Interface replacements in a minibinder against a putative phosphoribosyl transferase

An arginine on a helix of the target, a putative phosphoribosyl transferase from unclassified Bacillota, stood out at the binding site: it offered the 92-residue starting minibinder both a charged tip and an aliphatic stem to lie against. All structures and binding outcomes described here were computed, not measured.

Target sequence: MLYRDRREAGRLLGQLLAKRSWNNPVVLGLPRGGVPVAIEVAKSIDGDVDIVLSKKIGAPFNPELALGAVDMSGIAVIDSRVLHVYGVTENYIREQVQRAAAELRDRAELYRGNRAYPALEGRDVILVDDGIATGHTLISAARSLAGKGAAALIMAAPVCPPDVIHRLEANADLVIVLNQPRKFESVSQCYEHFRQLTDDQVRAELCEAWGIS

Starting binder: PPEPVEVEVEQPFPSAGRRYLLRLRFTIDDDSNTSLLDAMQARYDAIASGDAPLDPDDIDEEEEERRRAERRRRLGLDDDDEELLRRRRRRR

Here is the predicted structure of the unmutated complex.
Amino acid sequence: MLYRDRREAGRLLGQLLAKRSWNNPVVLGLPRGGVPVAIEVAKSIDGDVDIVLSKKIGAPFNPELALGAVDMSGIAVIDSRVLHVYGVTENYIREQVQRAAAELRDRAELYRGNRAYPALEGRDVILVDDGIATGHTLISAARSLAGKGAAALIMAAPVCPPDVIHRLEANADLVIVLNQPRKFESVSQCYEHFRQLTDDQVRAELCEAWGIS
Amino acid sequence: PPEPVEVEVEQPFPSAGRRYLLRLRFTIDDDSNTSLLDAMQARYDAIASGDAPLDPDDIDEEEEERRRAERRRRLGLDDDDEELLRRRRRRR
Repeated sequence: MLYRDRREAGRLLGQLLAKRSWNNPVVLGLPRGGVPVAIEVAKSIDGDVDIVLSKKIGAPFNPELALGAVDMSGIAVIDSRVLHVYGVTENYIREQVQRAAAELRDRAELYRGNRAYPALEGRDVILVDDGIATGHTLISAARSLAGKGAAALIMAAPVCPPDVIHRLEANADLVIVLNQPRKFESVSQCYEHFRQLTDDQVRAELCEAWGIS
Repeated sequence: PPEPVEVEVEQPFPSAGRRYLLRLRFTIDDDSNTSLLDAMQARYDAIASGDAPLDPDDIDEEEEERRRAERRRRLGLDDDDEELLRRRRRRR
């Protein structure tokens, strides 16, 4: 299936999601590309829309080894089993968490200003990206939302390769994907128009969705 | 000067035949005399000995699996039932 652009993909995804009843839904888009998709999904299911940001913290001598992640509140969630990894010290953790938290705060302010974040307690929370290649970003976002009191956590995307689905399902209550191509090389190959969005474009779309200037 | 950071350490905790995932929160600052590992171990030992209670926010993994199954039934049972019925019709 080839989508014209992210907006079309979001409308189609939203139509699929609208077939279900949701508990006061909140749709959270992963910037940048997930935001236009999330806006269309939220329209289709009459839900609130916002963003989610997280940042992985890697081991000092093996950046691919994840120690944990930092969320938009600046709190790091760390797996105790990796605290024994060589080079993982309190100074390393403090410095990485401080750097990640500052980056996330700046990005959140850029996209959201000082807008209050929606309460998630008792709500169905739907994480949306424009496509899923490995799932790492969505999983990191899902873990950052653990303990926030959501009624359920859902992952949704216009495209995801079939072999990633089980990894997503391990980290969400439900995974909804419109297209699961067997021959997958990139998200961009599923779109006719897949231009890189600027931060200003993302902010403008969110402001329009929220009804502010 | 660097500000203190807050970390939440996720720690498996088997107890009484059940599996828990502890969520142990720590503040890391320049003035700490105890390493994160030592502080985590001290909190773990206090819970294991009964000197400190399990936090309500700690995850009982069996209870979480049950709650997840309930959430999945609410979210996807009708779709699963529809797919099963479509398969039965195709066989007839």

That arginine, target R94, met binder V5, I28 and D30. Nearby, the binder's first strand paired with the target strand at A76 and I78, and its first helix rested on target L83 and H84. Its second helix reached another patch, around target W22, D124 and D173. Each candidate was made from the best design so far, called the reference, and compared with it. All replacements were in the binder.

1. D30N+R72I altered a loop aspartate that formed a salt bridge with target R94 and a second-helix arginine that hydrogen-bonded to the backbone of target D173. In this model, the pair appeared to leave the binder worse at binding. The pose shifted, with N30 making a backbone hydrogen bond to target R94 and binder D31 taking over the salt bridge. I72 found no lasting partner, so a loosened second helix was a plausible cause.

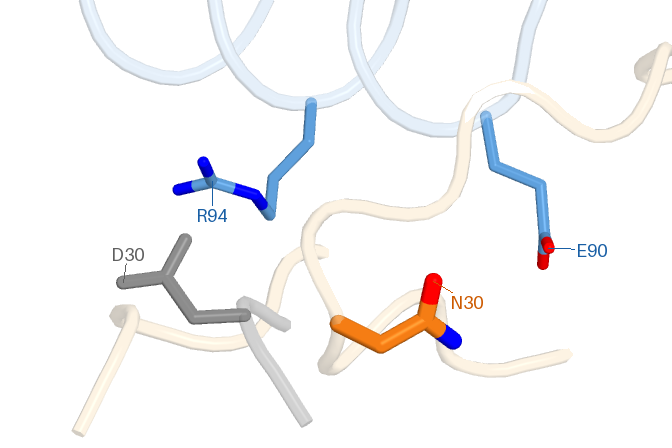
D30N beside target E90 and R94, with the old side chain gray, the new one orange and target residues blue. Throughout, dashed lines are the polar contacts of just the one model drawn; the text counts only contacts that most of the models share.

2. L54P+D79P put prolines at two binder loop positions with no stable target contact. The predicted result was a setback. Neither proline reached the target, and binder L37 lost touch with target H84. Proline may have constrained the loops unfavorably, but the contacts offered little explanation.

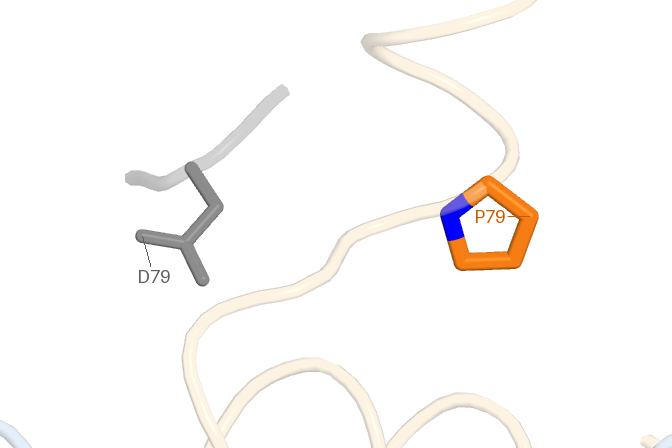
D79P, with the old binder laid onto the new pose and no target residue near enough to draw.

3. E10Q+Q11T+S35K+R74M changed binder E10, backbone-paired with target I78 and S80; Q11, which bonded to and lay against target S80; S35, which grazed target E90; and R74, salt-bridged to target D124. With these replacements, affinity was expected to fall. Q10 and K35 behaved like their predecessors, T11 kept only the hydrogen bond, and M74 lost the bridge. The losses at positions 11 and 74 were likely contributors, though neither was isolated.

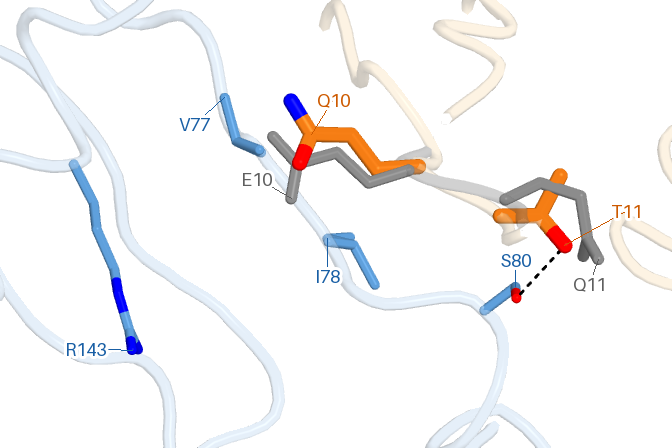
E10Q+Q11T with target V77, I78, S80 and R143.

4. V7Q+R68Y replaced a strand valine resting on target I78 and an arginine that formed a salt bridge with target D173 and bonded to the backbone of target E169 and A172. The modelled binder appeared far worse at binding. No reliable pose emerged, leaving new contacts unknown. Glutamine may have suited the nonpolar surface poorly, and tyrosine lacked the charge to pair with an aspartate.

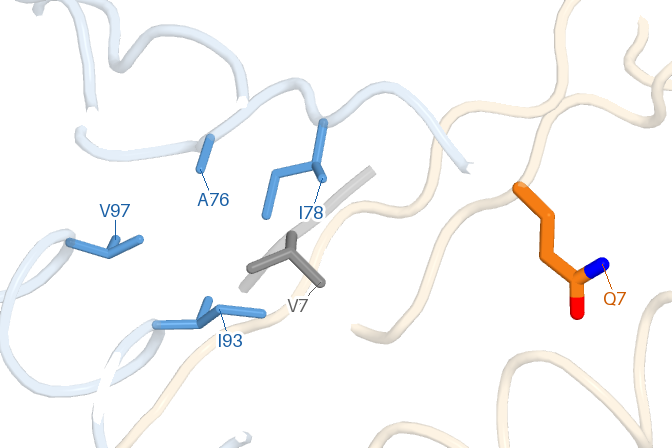
V7Q laid onto the earlier design's pose, with target A76, I78, I93 and V97.

5. E8K+R23G+R25I+R72L changed binder E8, backbone-paired with target A76 and I78, and arginines that respectively touched target A146, brushed target I75 and bonded to target D173. The prediction amounted to a large setback. The binder could not be placed with confidence. Glycine might have destabilized its second strand, and leucine could not supply the side-chain hydrogen bond of binder R72, but the causes could not be separated.

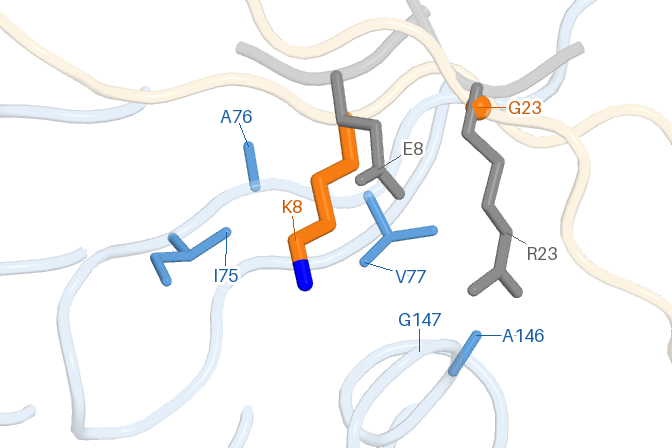
E8K+R23G with target I75, A76, V77, A146 and G147.

6. V9F+L36Q replaced a strand valine lying against target S80 and a first-helix leucine lying against target L83 and E90. For a binder carrying both, affinity was predicted to fall sharply. The model gave no dependable arrangement of the complex. Phenylalanine may have crowded the strand interface, or glutamine may have removed needed hydrophobic contact with target L83.

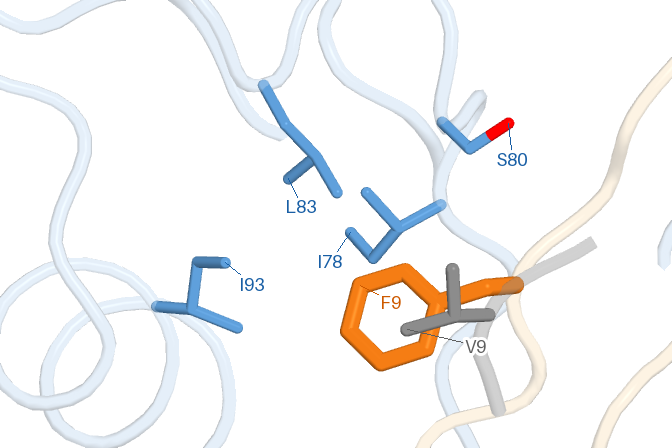
V9F with target I78, S80, L83 and I93.

7. E6N+D30P+L37R+R68L altered, in order, a backbone partner of target A76, the salt bridge to target R94, a contact with target L83 and H84, and the arginine holding target E169, A172 and D173. In the model, the set appeared to weaken binding. P30 lay against target R94 and R37 kept the leucine's partners, but N6 lost its strand pairing and L68 only grazed target D173. Binder R72 also let go, suggesting that both the strand and the second helix had loosened.

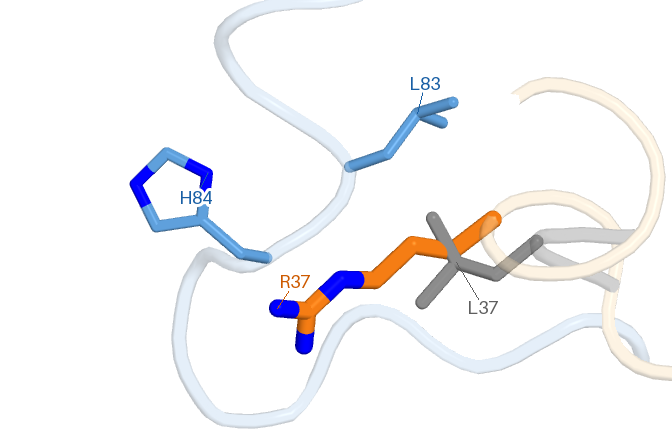
L37R with target L83 and H84.

8. R74Y+L75D replaced the salt-bridge partner of target D124 and a leucine that nestled against target W22 and L174 while making a backbone hydrogen bond to target R20. In summary, the computed effect was a severe setback. Neither new residue held the target, the pose moved, and binder R68 and R71 lost contacts. An aspartate facing a hydrophobic patch, together with the missing bridge, probably unseated the second helix.

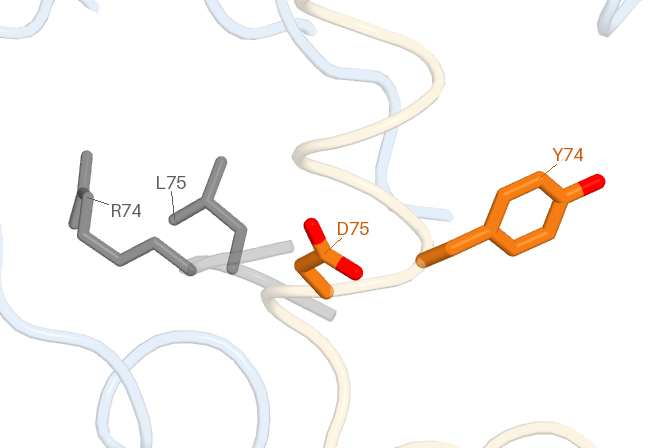
R74Y+L75D, with the old binder laid onto the new pose and no target residue within drawing range.

9. E6D+E10P changed first-strand residues whose backbones bonded to target A76 and to target I78 and S80, respectively. With this pair, predicted affinity dropped steeply. Both positions lost their pairing, and the binder shifted so that its L22 and L24 paired with target S80 and I78 instead. Proline has no amide hydrogen to donate and likely disrupted the original strand edge, although E6D may have contributed.

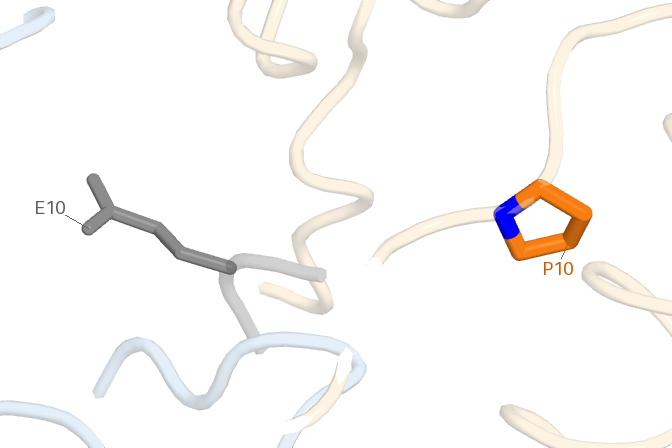
E10P, with the old binder laid onto the new pose and no target residue close enough to show.

10. E8I+D30A replaced the strand glutamate paired with target A76 and I78 and the loop aspartate bridged to target R94. In this model, the pair appeared to make the binder better at binding, and the candidate became the reference. I8 kept the backbone bonds and added packing against target I75, while A30 scarcely reached target R94. A β-branched, nonpolar residue suits a strand beside an isoleucine and plausibly outweighed the lost bridge, but neither replacement was tested alone.

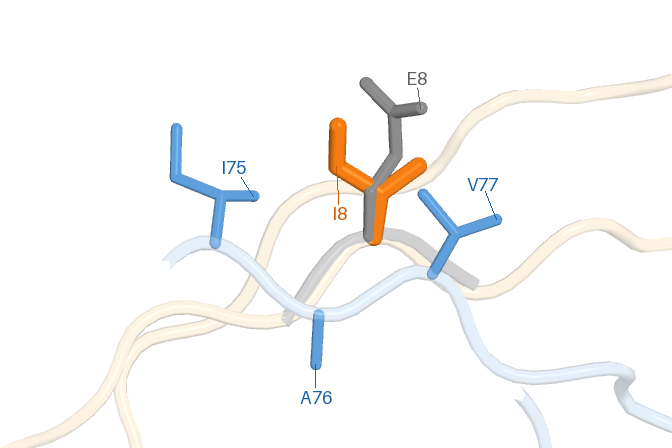
E8I with target I75, A76 and V77.

11. E3A+R23Q+D29E+R89K changed binder E3, which made a backbone hydrogen bond to target Q98; R23, which skimmed target V77 and A146; D29, which brushed target R94; and R89, which had no regular partner. The predicted change was neutral, and the reference stayed. A3 kept the bond, E29 remained marginal, and Q23 and K89 made no persistent contact. These side chains seemed to contribute little.

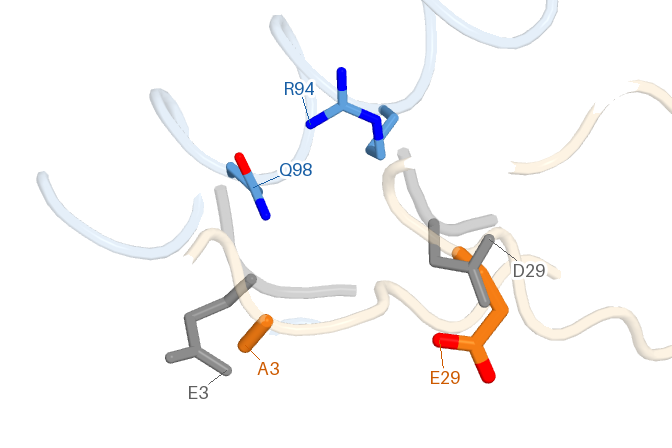
E3A+D29E with target R94 and Q98.

12. R25K+R86E replaced a second-strand arginine that lightly touched target I75 and a third-helix arginine outside the interface. Affinity was expected to hold steady, and the pair was not carried forward. Neither new residue engaged the target, which probably explained why even a charge reversal was tolerated.

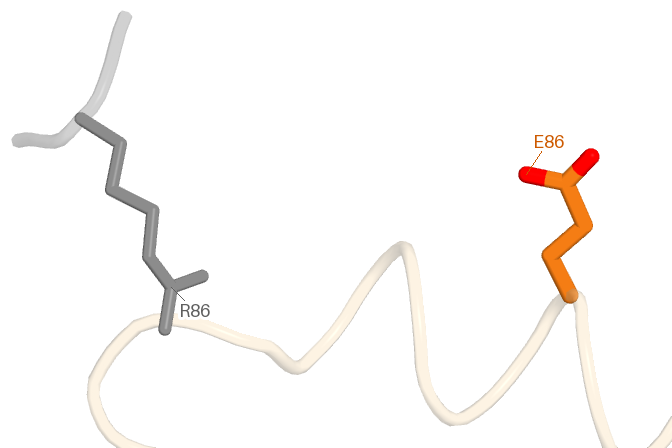
R86E, with the old binder laid onto the new pose and no target residue near enough to draw.

13. E3N+V7M+A30R+L37R altered binder E3, bonded to target Q98; V7, resting on target A76 and I78; A30, grazing target R94; and L37, lying against target L83 and H84. The modelled binder appeared better at binding, and this candidate became the reference. In a shifted pose, M7 lay against target R94 and V97, while R37 kept the leucine's partners and added a backbone hydrogen bond to target E90. N3 only brushed target S73, and R30 had no stable contact. Binder E6 gained a backbone bond with target G74, and binder V5 moved onto target A101. Longer strand pairing and methionine's flexible reach may have helped, but no single replacement could be credited.

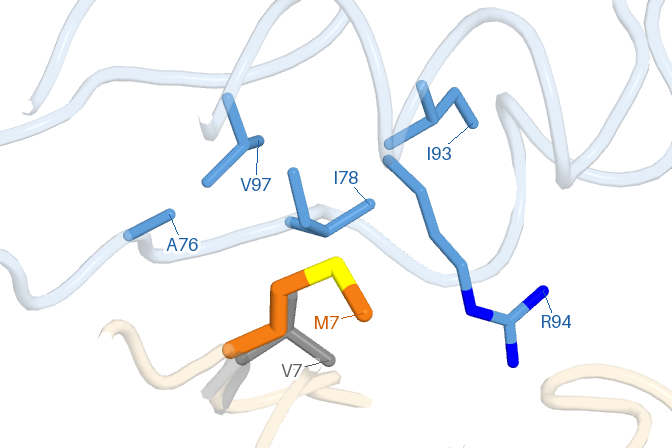
V7M with target A76, I78, I93, R94 and V97.

14. Q11N+L36N shortened the glutamine bonded to target S80 and replaced the leucine now seated against target L83, E90 and R94. The computed outcome was a major setback, and no trustworthy pose was obtained. As in candidate 6, a polar amide at position 36 accompanied the decline. This suggested a need for a hydrophobic side chain there, although both candidates carried another replacement.

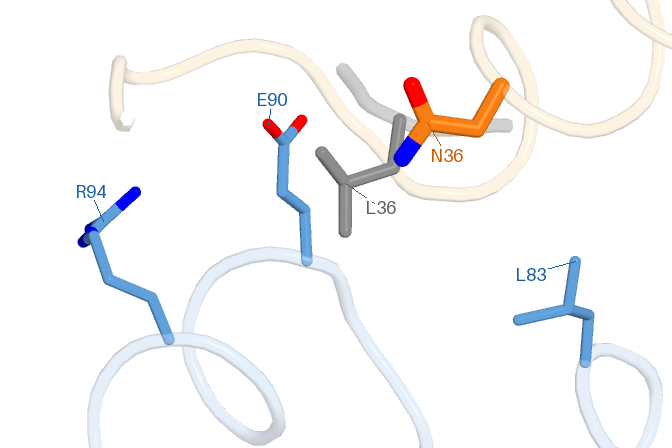
L36N with target L83, E90 and R94.

15. L77V+R91A changed a loop leucine resting on target L174 and a third-helix arginine with no consistent contact. With both in place, predicted affinity stayed about level, and the reference was retained. V77 only grazed target L174 and A91 remained unengaged, so this peripheral packing apparently mattered little.

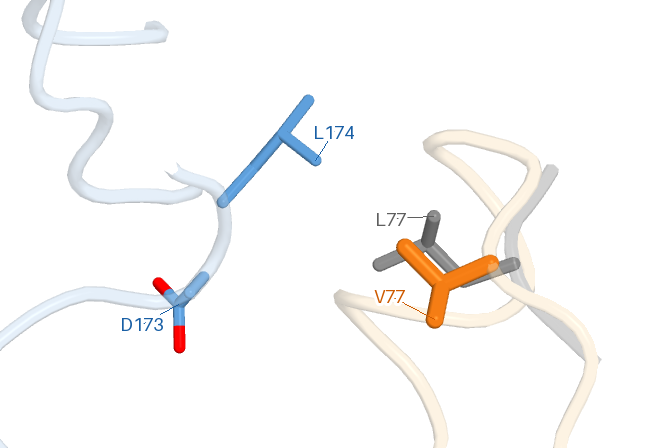
L77V with target D173 and L174.

The best design was candidate 13, which carried E3N+V7M+E8I+D30R+L37R relative to the start. Its interface was modelled with confidence, and it was predicted to bind far better than the starting binder.

Final binder: PPNPVEMIVEQPFPSAGRRYLLRLRFTIDRDSNTSLRDAMQARYDAIASGDAPLDPDDIDEEEEERRRAERRRRLGLDDDDEELLRRRRRRR

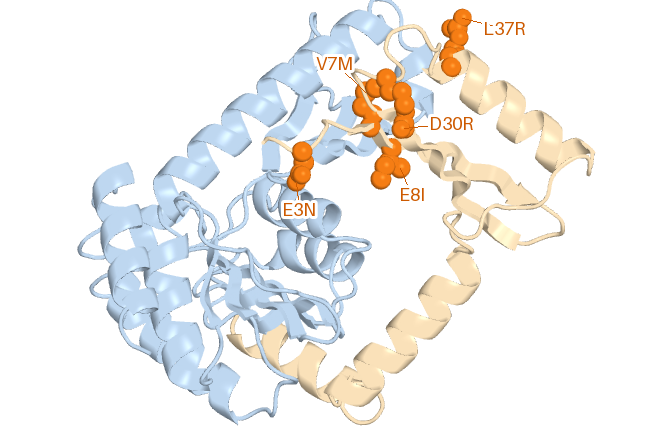
The whole final complex, with the target pale blue, the binder pale orange and side chains that differ from the start as orange spheres.

The predictions favored a binder strand whose backbone at positions 6, 8 and 10 paired with target G74, A76, I78 and S80, with binder Q11 also bonding to that serine. They favored nonpolar side chains around this strand: methionine at 7 and isoleucine at 28 against target R94 and V97, isoleucine at 8 against target I75, and leucine at 36 against target L83. Packing and backbone hydrogen bonds appeared sufficient at target R94, without a salt bridge from position 30.

At the other patch, the predictions favored arginines at binder positions 68, 71, 72 and 74, facing target D124, D173 and nearby backbone, and a leucine at 75 against target W22 and L174. Because replacements always came in groups, these preferences remained inferences. The changes to avoid appeared to be proline in the pairing strand, polar or charged residues at 7, 36 or 75, and removal of the interface arginines on the second helix.